A tryptophan in a loop, with two methionines and several arginines nearby, marks this site on a DUF192 domain-containing protein from a Pseudomonadota bacterium. The binder is a nanobody, numbered sequentially along its chain rather than by an antibody scheme. All structures and binding outcomes here are computed, not measured.

Target sequence: MSVGALRLLTGILIAGYSGGAVSAQDALTVVRRDGVAIYYQIELVDDPGSRTRGLMWRESLPRRTGMYFDFGRPQRVRMWMRNTLIPLDMLFVSEPGVLVDIKRNTSPGSLRLVGPSQAVRYVLEINGGEASEFDFTIGDRFILSQRRDPVHAK

Starting nanobody: QVQLQESGGGLVQAGGSLRLSCATSTHISSIAAAAWFRQAPGKEREFVAVLVIRSGDTDYANSVKNRFTISRDNAKNTVYLQMNSLKPEDTAVYYCAARLGGYVGTIIEDYKNWGQGTQVTVSS

Here is the predicted structure of the unmutated complex.
């Protein structure tokens, strides 16, 4: 069936919100080692300014949303919770897109450095507890689908 | 903007010790994290050590762990790198760097305040 009954999940247009372009976020698919796919809407941050700001001062994150840090190349990455108001799970991802470490339920405001000893390229930050809720484990695959639709991007 | 000035570099035999100093132009409490990086001839600048000023938390590159110690003296507005058991491969220009705010404490591209560097040469 070339057409199928596939319902298109378009980006959510939040009517009545003045919160900006939340509905225009990139998508990240986490494929667990058992084959189950969990879908996240993420803000991709790939420059020093946006990576430095991170999730500072955010009072909440919607479920299945997060911030995906791209450091441009594999390197030693350490994160902290400076000016961060909510607990986070931090998922450390190699350049091929493989989960290599999880730091769970980080403490809001903590200045303790966290991160793995091995080089990583990406970090996903999500609500504290979601990594356990969705049973993310080492070896899960992270597939970024950026907002790239040349046919519809006029 | 913070000005940083390294000192204490020099020539030392393998197995020896050296302490580098990084004087800051502002009170050290205004700095979120201070770090040391190094660059050997023909190589990219690499992370060595970082200190989070308020918490005292530290991290080190694997190649220097247990040999180097980053510390600070608040009264002197100075960050130190104590380098013990030096090896010829530690030969490099050592740079002090600082962040006044931020989220990530060890990524070279995120540091905007740098000293001019001090040469460390370890002879075999």
């Amino acid at each position: 069936m070339s057409v199928g009954a596939l319902r298109l999940l378009t980006g959510i247009l939040i009517a009545g919100y003045s919160g900006g372009a939340v509905s225009a976020q990139d998508a990240l698919t986490v494929v667990r080692r058992d084959g189950v796919a969990i879908y996240y809407q993420i803000e991709l941050v790939d420059d020093p300014g946006s990576r430095t700001r991170g999730l500072m001062w955010r009072e909440s994150l919607p479920r299945r949303t997060g911030m995906y840090f791209d450091f441009g190349r594999p390197q030693r990455v350490r994160m902290w919770m400076r000016n961060t108001l909510i607990p986070l799970d931090m998922l450390f991802v190699s350049e091929p897109g493989v989960l290599v470490d999880i730091k769970r339920n980080t403490s809001p405001g903590s200045l303790r450095l966290v991160g793995p000893s091995q080089a990583v390229r990406y970090v996903l930050e999500i609500n504290g507890g979601e990594a356990s809720e969705f049973d993310f484990t080492i070896g899960d695959r992270f597939i970024l689908s950026q907002r790239r639709d040349p046919v519809h991007a006029k | 903007q913070v000005q940083l000035q390294e000192s204490g570099g020099g020539l030392v035999q393998a197995g020896g010790s050296l302490r580098l100093s990084c004087a800051t132009s502002t009170h050290i409490s205004s700095i979120a994290a201070a770090a040391w990086f190094r660059q050997a001839p023909g190589k990219e600048r690499e992370f060595v050590a970082v200190l989070v000023i308020r918490s005292g938390d530290t991290d080190y590159a694997n190649s220097v762990k247990n040999r180097f110690t980053i510390s600070r003296d608040n009264a002197k507005n100075t960050v130190y790198l104590q380098m013990n058991s030096l090896k010829p491969e530690d030969t490099a220009v050592y740079y002090c760097a600082a962040r006044l705010g931020g989220y990530v404490g060890t990524i070279i591209e995120d540091y905007k305040n740098w000293g001019q560097g001090t040469q460390v040469t370890v002879s075999s």

The starting design is the first lead. Each mutant is made from the current lead and compared with it, and mutated positions always belong to the nanobody.

Ala32→Gly removes a CDR1 methyl group that rests on the target's tryptophan, Trp80. Its predicted effect is to reduce binding sharply. No reliable pose emerges, perhaps because glycine both gives up the ring contact and loosens the loop.

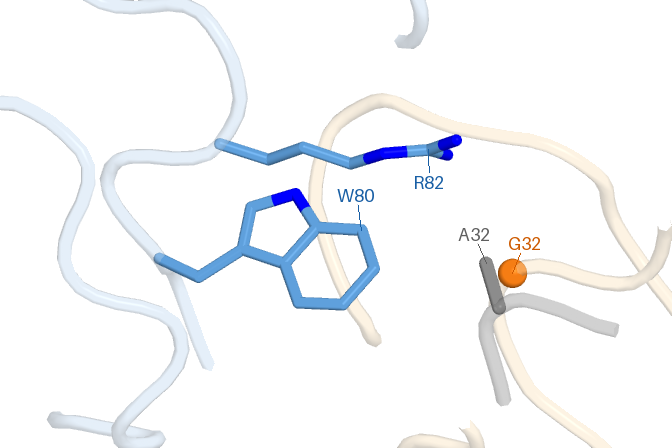
Ala32→Gly near target Trp80 and Arg82, with the old side chain in gray, the new one in orange and target residues in blue. In every panel, a dashed line is a polar contact in that particular model; the discussion ignores those that don't recur across predictions.

Asp57→Glu lengthens a CDR2 acid that forms a salt bridge with target Arg112 and a hydrogen bond to the backbone of Leu113. The mutant is predicted to have lower affinity than the current lead. Glutamate keeps the salt bridge but loses the hydrogen bond, suggesting that reach matters as well as charge.

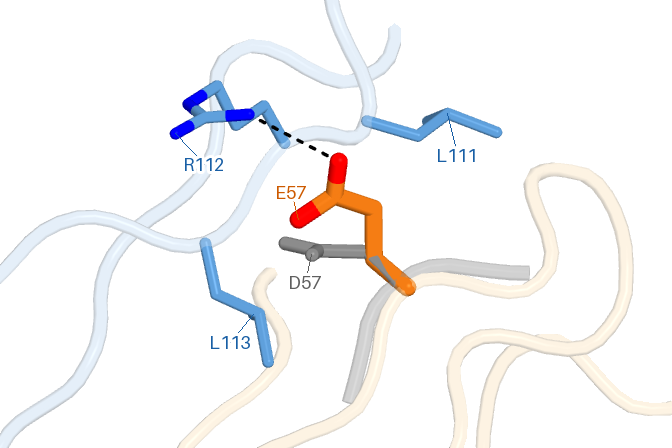
Asp57→Glu beside target Leu111, Arg112 and Leu113.

Tyr103→Phe takes the hydroxyl off a CDR3 ring that lies against target Arg51, Thr52, Met56, Phe69, Met79 and Trp80 and hydrogen-bonds to Glu125. It is worth a look because it impairs predicted binding. The model finds no dependable placement. A bulky ring with no polar group may be a poor match for this partly polar pocket.

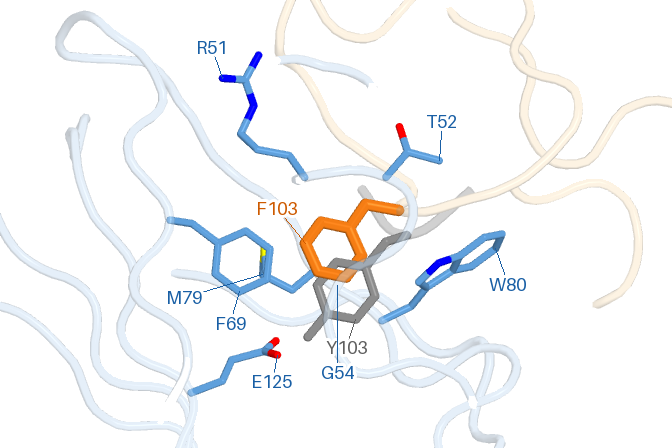
Tyr103→Phe among target Thr52, Phe69, Met79, Trp80 and Glu125.

Ala32→Ser adds a hydroxyl to the small side chain touching target Trp80. As a result, predicted affinity decreases. Serine still meets the ring but gains no hydrogen bond, so a plain methyl probably suits this nonpolar contact better.

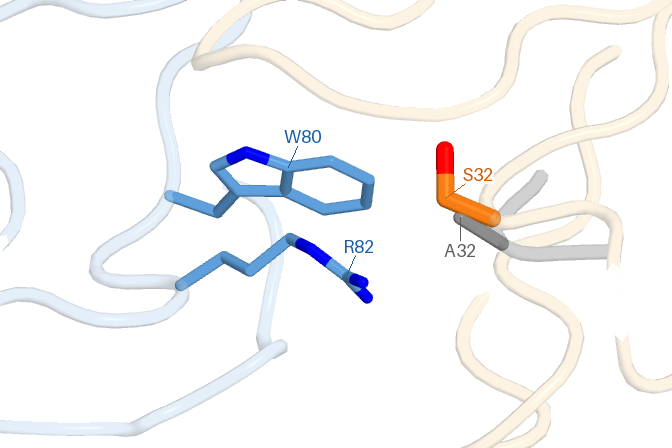
Ala32→Ser near target Trp80 and Arg82.

Ile107→Leu + Glu109→Gln alters two CDR3 residues. The isoleucine sits against target Phe71, Gln75 and Val77, and the glutamate pairs with Arg73. The bottom line is much poorer predicted binding, with no trustworthy pose. Altered shape, lost charge or both could be responsible, and this mutant cannot separate them.

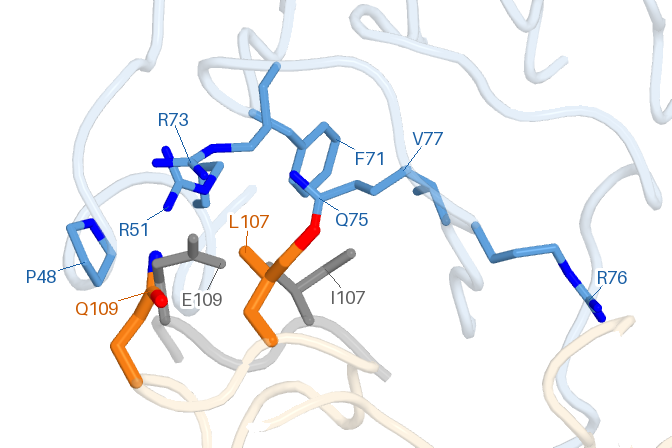
Ile107→Leu + Glu109→Gln near target Phe71, Arg73, Gln75 and Val77.

Arg54→Tyr puts an aromatic ring in CDR2, where the arginine leans on target Leu111. What this does to modelled binding is reduce it greatly. The complex has no convincing arrangement, possibly because a rigid ring fits less easily here than a flexible chain.

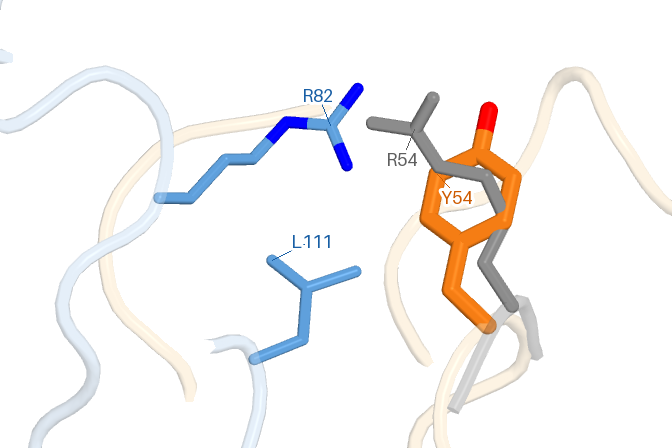
Arg54→Tyr near target Arg82 and Leu111.

Arg54→Glu reverses the charge of that same neighbor of target Leu111. Compared with the current lead, it is predicted to enhance affinity. Glutamate keeps the Leu111 contact, and the nanobody's Gly105 gains a backbone-to-backbone hydrogen bond with target Arg78. No new salt bridge appears, but a flexible acid plausibly suits the arginine-rich surroundings. This mutant becomes the current lead.

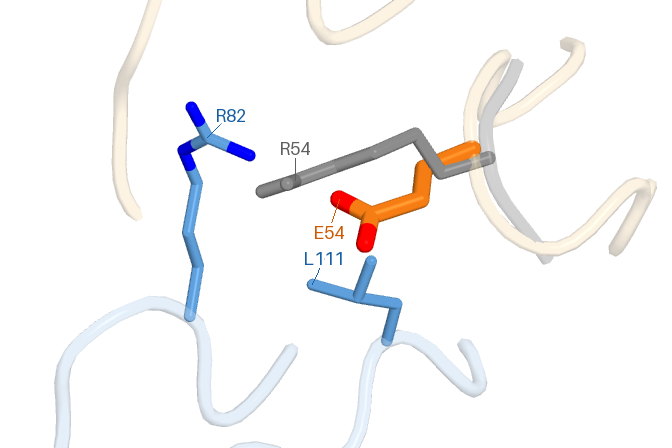
Arg54→Glu near target Arg82 and Leu111.

Asp57→Tyr replaces the aspartate that, in this lead, touches target Arg112 and hydrogen-bonds to the Leu113 backbone. The notable result is a severe drop in predicted binding. No credible pose is found. Taken with the glutamate mutant, this suggests that the position needs a short hydrogen-bond acceptor.

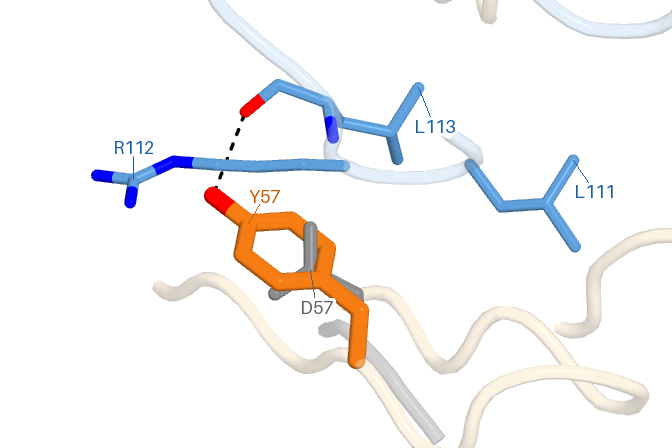
Asp57→Tyr beside target Leu111, Arg112 and Leu113.

Thr106→Leu changes a CDR3 residue that lies on target Arg78 and hydrogen-bonds to the backbone of both Arg76 and Arg78. With this mutation, computed affinity falls steeply, and the nanobody cannot be placed reliably. Leucine is larger and has no hydroxyl, so it probably crowds the target backbone while leaving its polar groups unpaired.

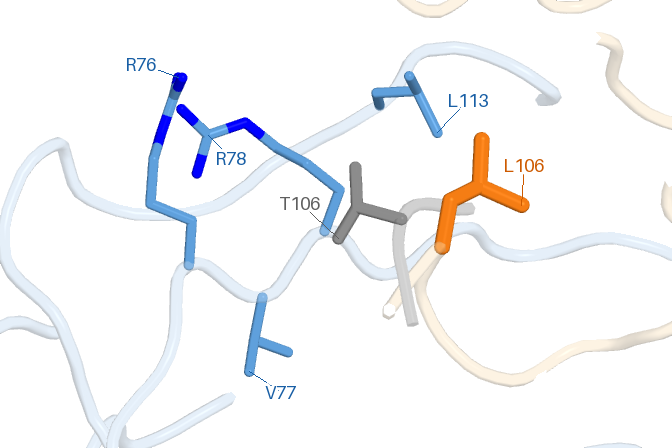
Thr106→Leu along target Arg76, Val77 and Arg78.

Ile107→Leu, now on its own, shifts the branch point of the side chain touching target Phe71, Gln75 and Val77. The bottom line is far weaker predicted binding. Leucine reaches the same three residues, and the nanobody's Glu109 gains a hydrogen bond to target Gln75, but the backbone bond from Gly105 to target Arg78 disappears. Isoleucine's branching near the main chain may help hold CDR3 in register. This mutation could also be enough to explain the earlier double mutant.

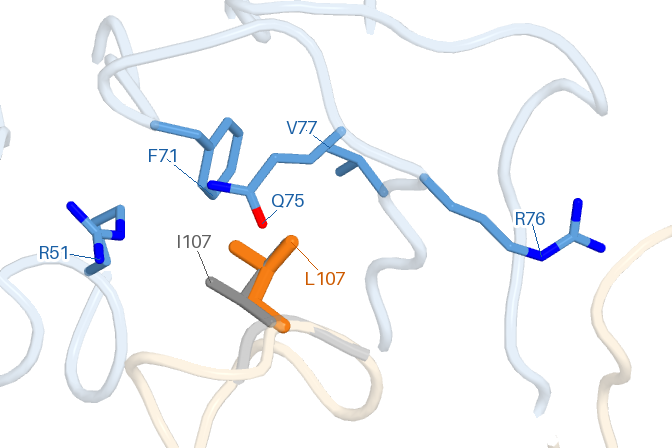
Ile107→Leu against target Phe71, Gln75 and Val77.

Tyr103→Phe + Asp110→Arg removes the hydroxyl that bonds to target Glu125 and reverses a CDR3 charge. The aspartate touches target Pro48 and forms a salt bridge with Arg51. The pair's predicted effect is to cut binding heavily, leaving no well-defined pose. An arginine facing Arg51 would be expected to repel it, but phenylalanine was already unfavorable in the starting design, so neither mutation can take all the blame.

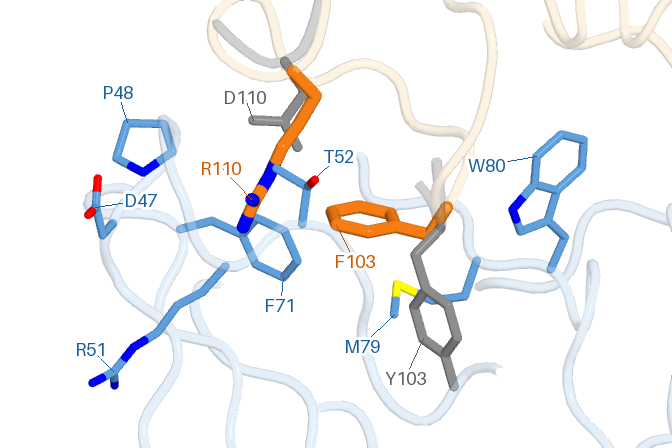
Tyr103→Phe + Asp110→Arg near target Pro48, Arg51, Thr52, Met79 and Trp80.

Val52→Tyr enlarges a CDR2 residue nestled against target Trp80, Leu111 and Leu113. It is predicted to reduce affinity drastically relative to the current lead. The model settles on no firm pose, most likely because the space that holds valine cannot take a ring.

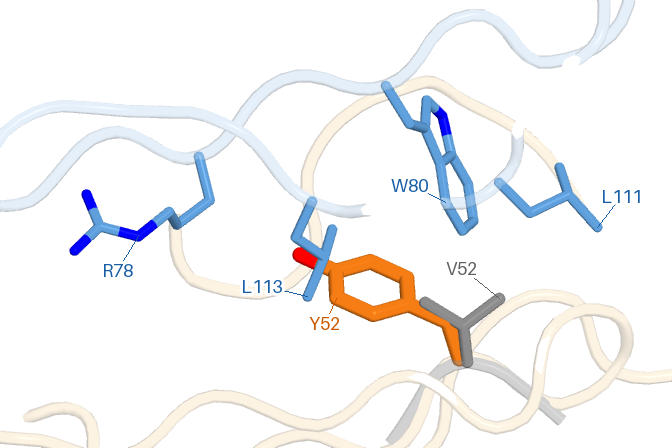
Val52→Tyr, laid onto the earlier design's pose, near target Arg78, Trp80, Leu111 and Leu113.

Asp110→Met puts a neutral side chain in place of the acid that touches target Pro48 and pairs with Arg51. It deserves a look because it badly impairs modelled binding. Methionine still lies against Arg51, but the salt bridge and the Pro48 contact are gone. Elsewhere, the nanobody's Tyr103 trades contact with target Met56 for Trp80, while its Ala33 and Val52 lose touch with target Trp80 and Leu111, respectively. The charge pair seems to anchor this edge of the interface.

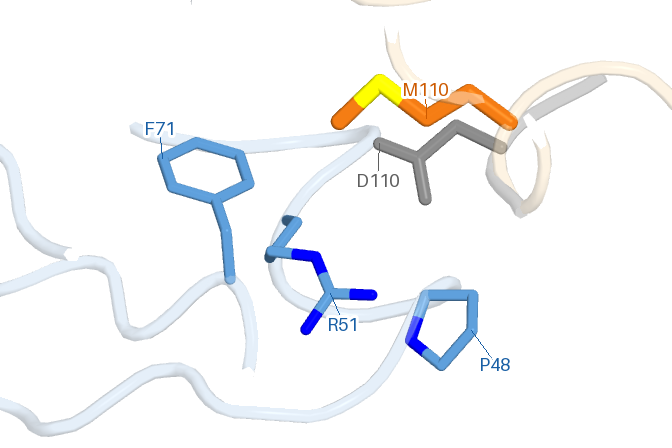
Asp110→Met near target Pro48, Arg51 and Phe71.

Tyr103→Thr shrinks the residue that now touches target Thr52, Gly54, Met56, Phe69 and Met79 and hydrogen-bonds to Glu125 and, through its backbone, Trp80. As a result, predicted affinity increases. Threonine gives up most of that packing and the Glu125 bond. It keeps the Met56 contact and the backbone pairing with Trp80, and adds a hydrogen bond to the target's Arg51 backbone. The pocket apparently rewards a well-placed polar group more than bulk, which would also fit the phenylalanine result. This mutant becomes the current lead.

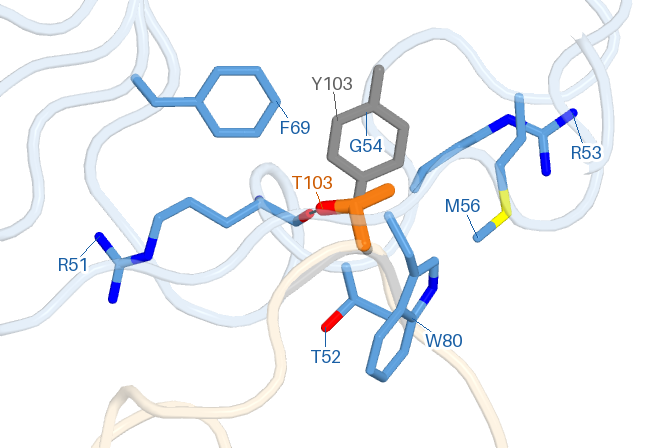
Tyr103→Thr among target Arg51, Thr52, Met56, Phe69 and Trp80.

Gly105→Leu + Ile108→Val adds one CDR3 side chain and trims another. The glycine pairs with target Arg78 through the backbone, while the isoleucine only grazes Arg73 and Gln75. The bottom line is improved predicted binding. Leu105 keeps the backbone bond and settles onto target Trp80 and Leu113, while Val108 stays peripheral. The nanobody also gains a salt bridge from framework Glu44 to target Arg73 and a contact from Val104 to target Phe69. Leucine filling a hydrophobic gap is the likeliest explanation, though neither mutation is tested alone. Both carry forward into the current lead.

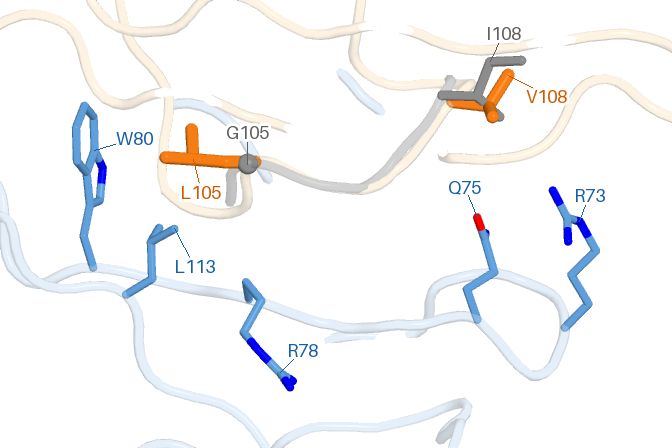
Gly105→Leu + Ile108→Val near target Arg73, Gln75, Arg78, Trp80 and Leu113.

Thr103→Asn exchanges one small polar residue for another, at the position that touches target Met56 and bonds to the backbones of Arg51 and Trp80. What this does to predicted binding is essentially nothing. Asparagine keeps those contacts and adds hydrogen bonds to the target backbone at Thr52 and Arg53. The extra bonds may only repay the cost of stripping water from an amide. The lead keeps threonine.

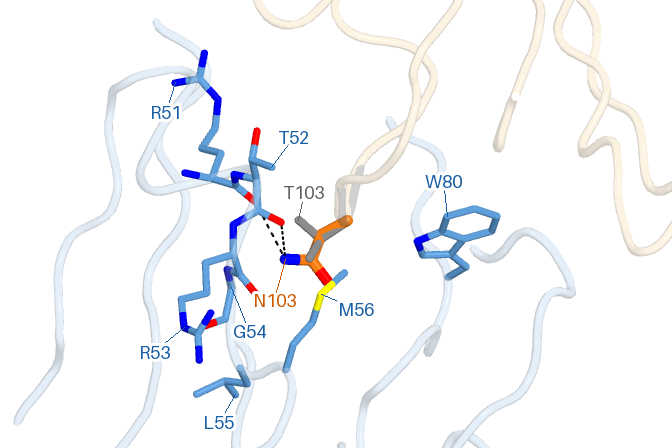
Thr103→Asn near target Arg51, Thr52, Arg53, Met56 and Trp80.

The best design overall carries Arg54→Glu + Tyr103→Thr + Gly105→Leu + Ile108→Val. It is predicted to bind far better than the starting nanobody, and its interface is modelled with confidence.

Final nanobody: QVQLQESGGGLVQAGGSLRLSCATSTHISSIAAAAWFRQAPGKEREFVAVLVIESGDTDYANSVKNRFTISRDNAKNTVYLQMNSLKPEDTAVYYCAARLGGTVLTIVEDYKNWGQGTQVTVSS

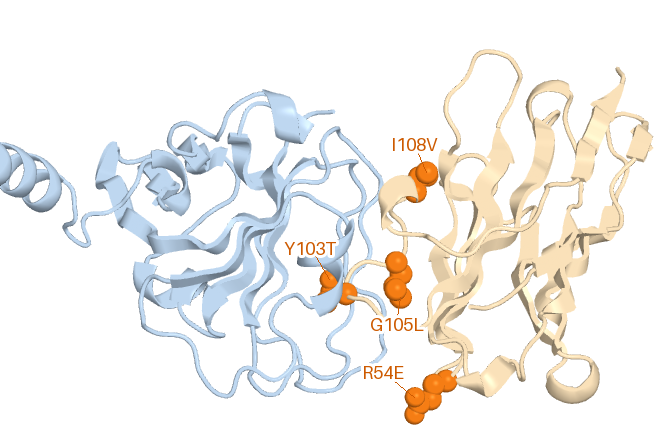
The whole final complex, with the target in pale blue, the nanobody in pale orange and side chains that differ from the start as orange spheres.

The predictions favor a binder that covers the target's Trp80 and Leu113 with closely fitted aliphatic side chains: alanine at 32, valine at 52 and probably leucine at 105. Beside target Phe71, they prefer isoleucine to leucine at 107. They also favor short polar side chains that reach the target's backbone, namely threonine or asparagine at 103, threonine at 106 and aspartate at 57.

Around this core, the modelled interface answers arginines with acids. The nanobody's Asp110 pairs with target Arg51, its Asp59 with Arg76 and Arg78, and its Glu44 and Glu109 with Arg73, although only Asp110 among these is tested alone. Glutamate is also preferred to arginine at 54. The predictions argue against aromatic rings at 52, 54, 57 and 103, against glycine or serine at 32, and against trading the polar anchors at 106 and 110 for hydrophobic bulk.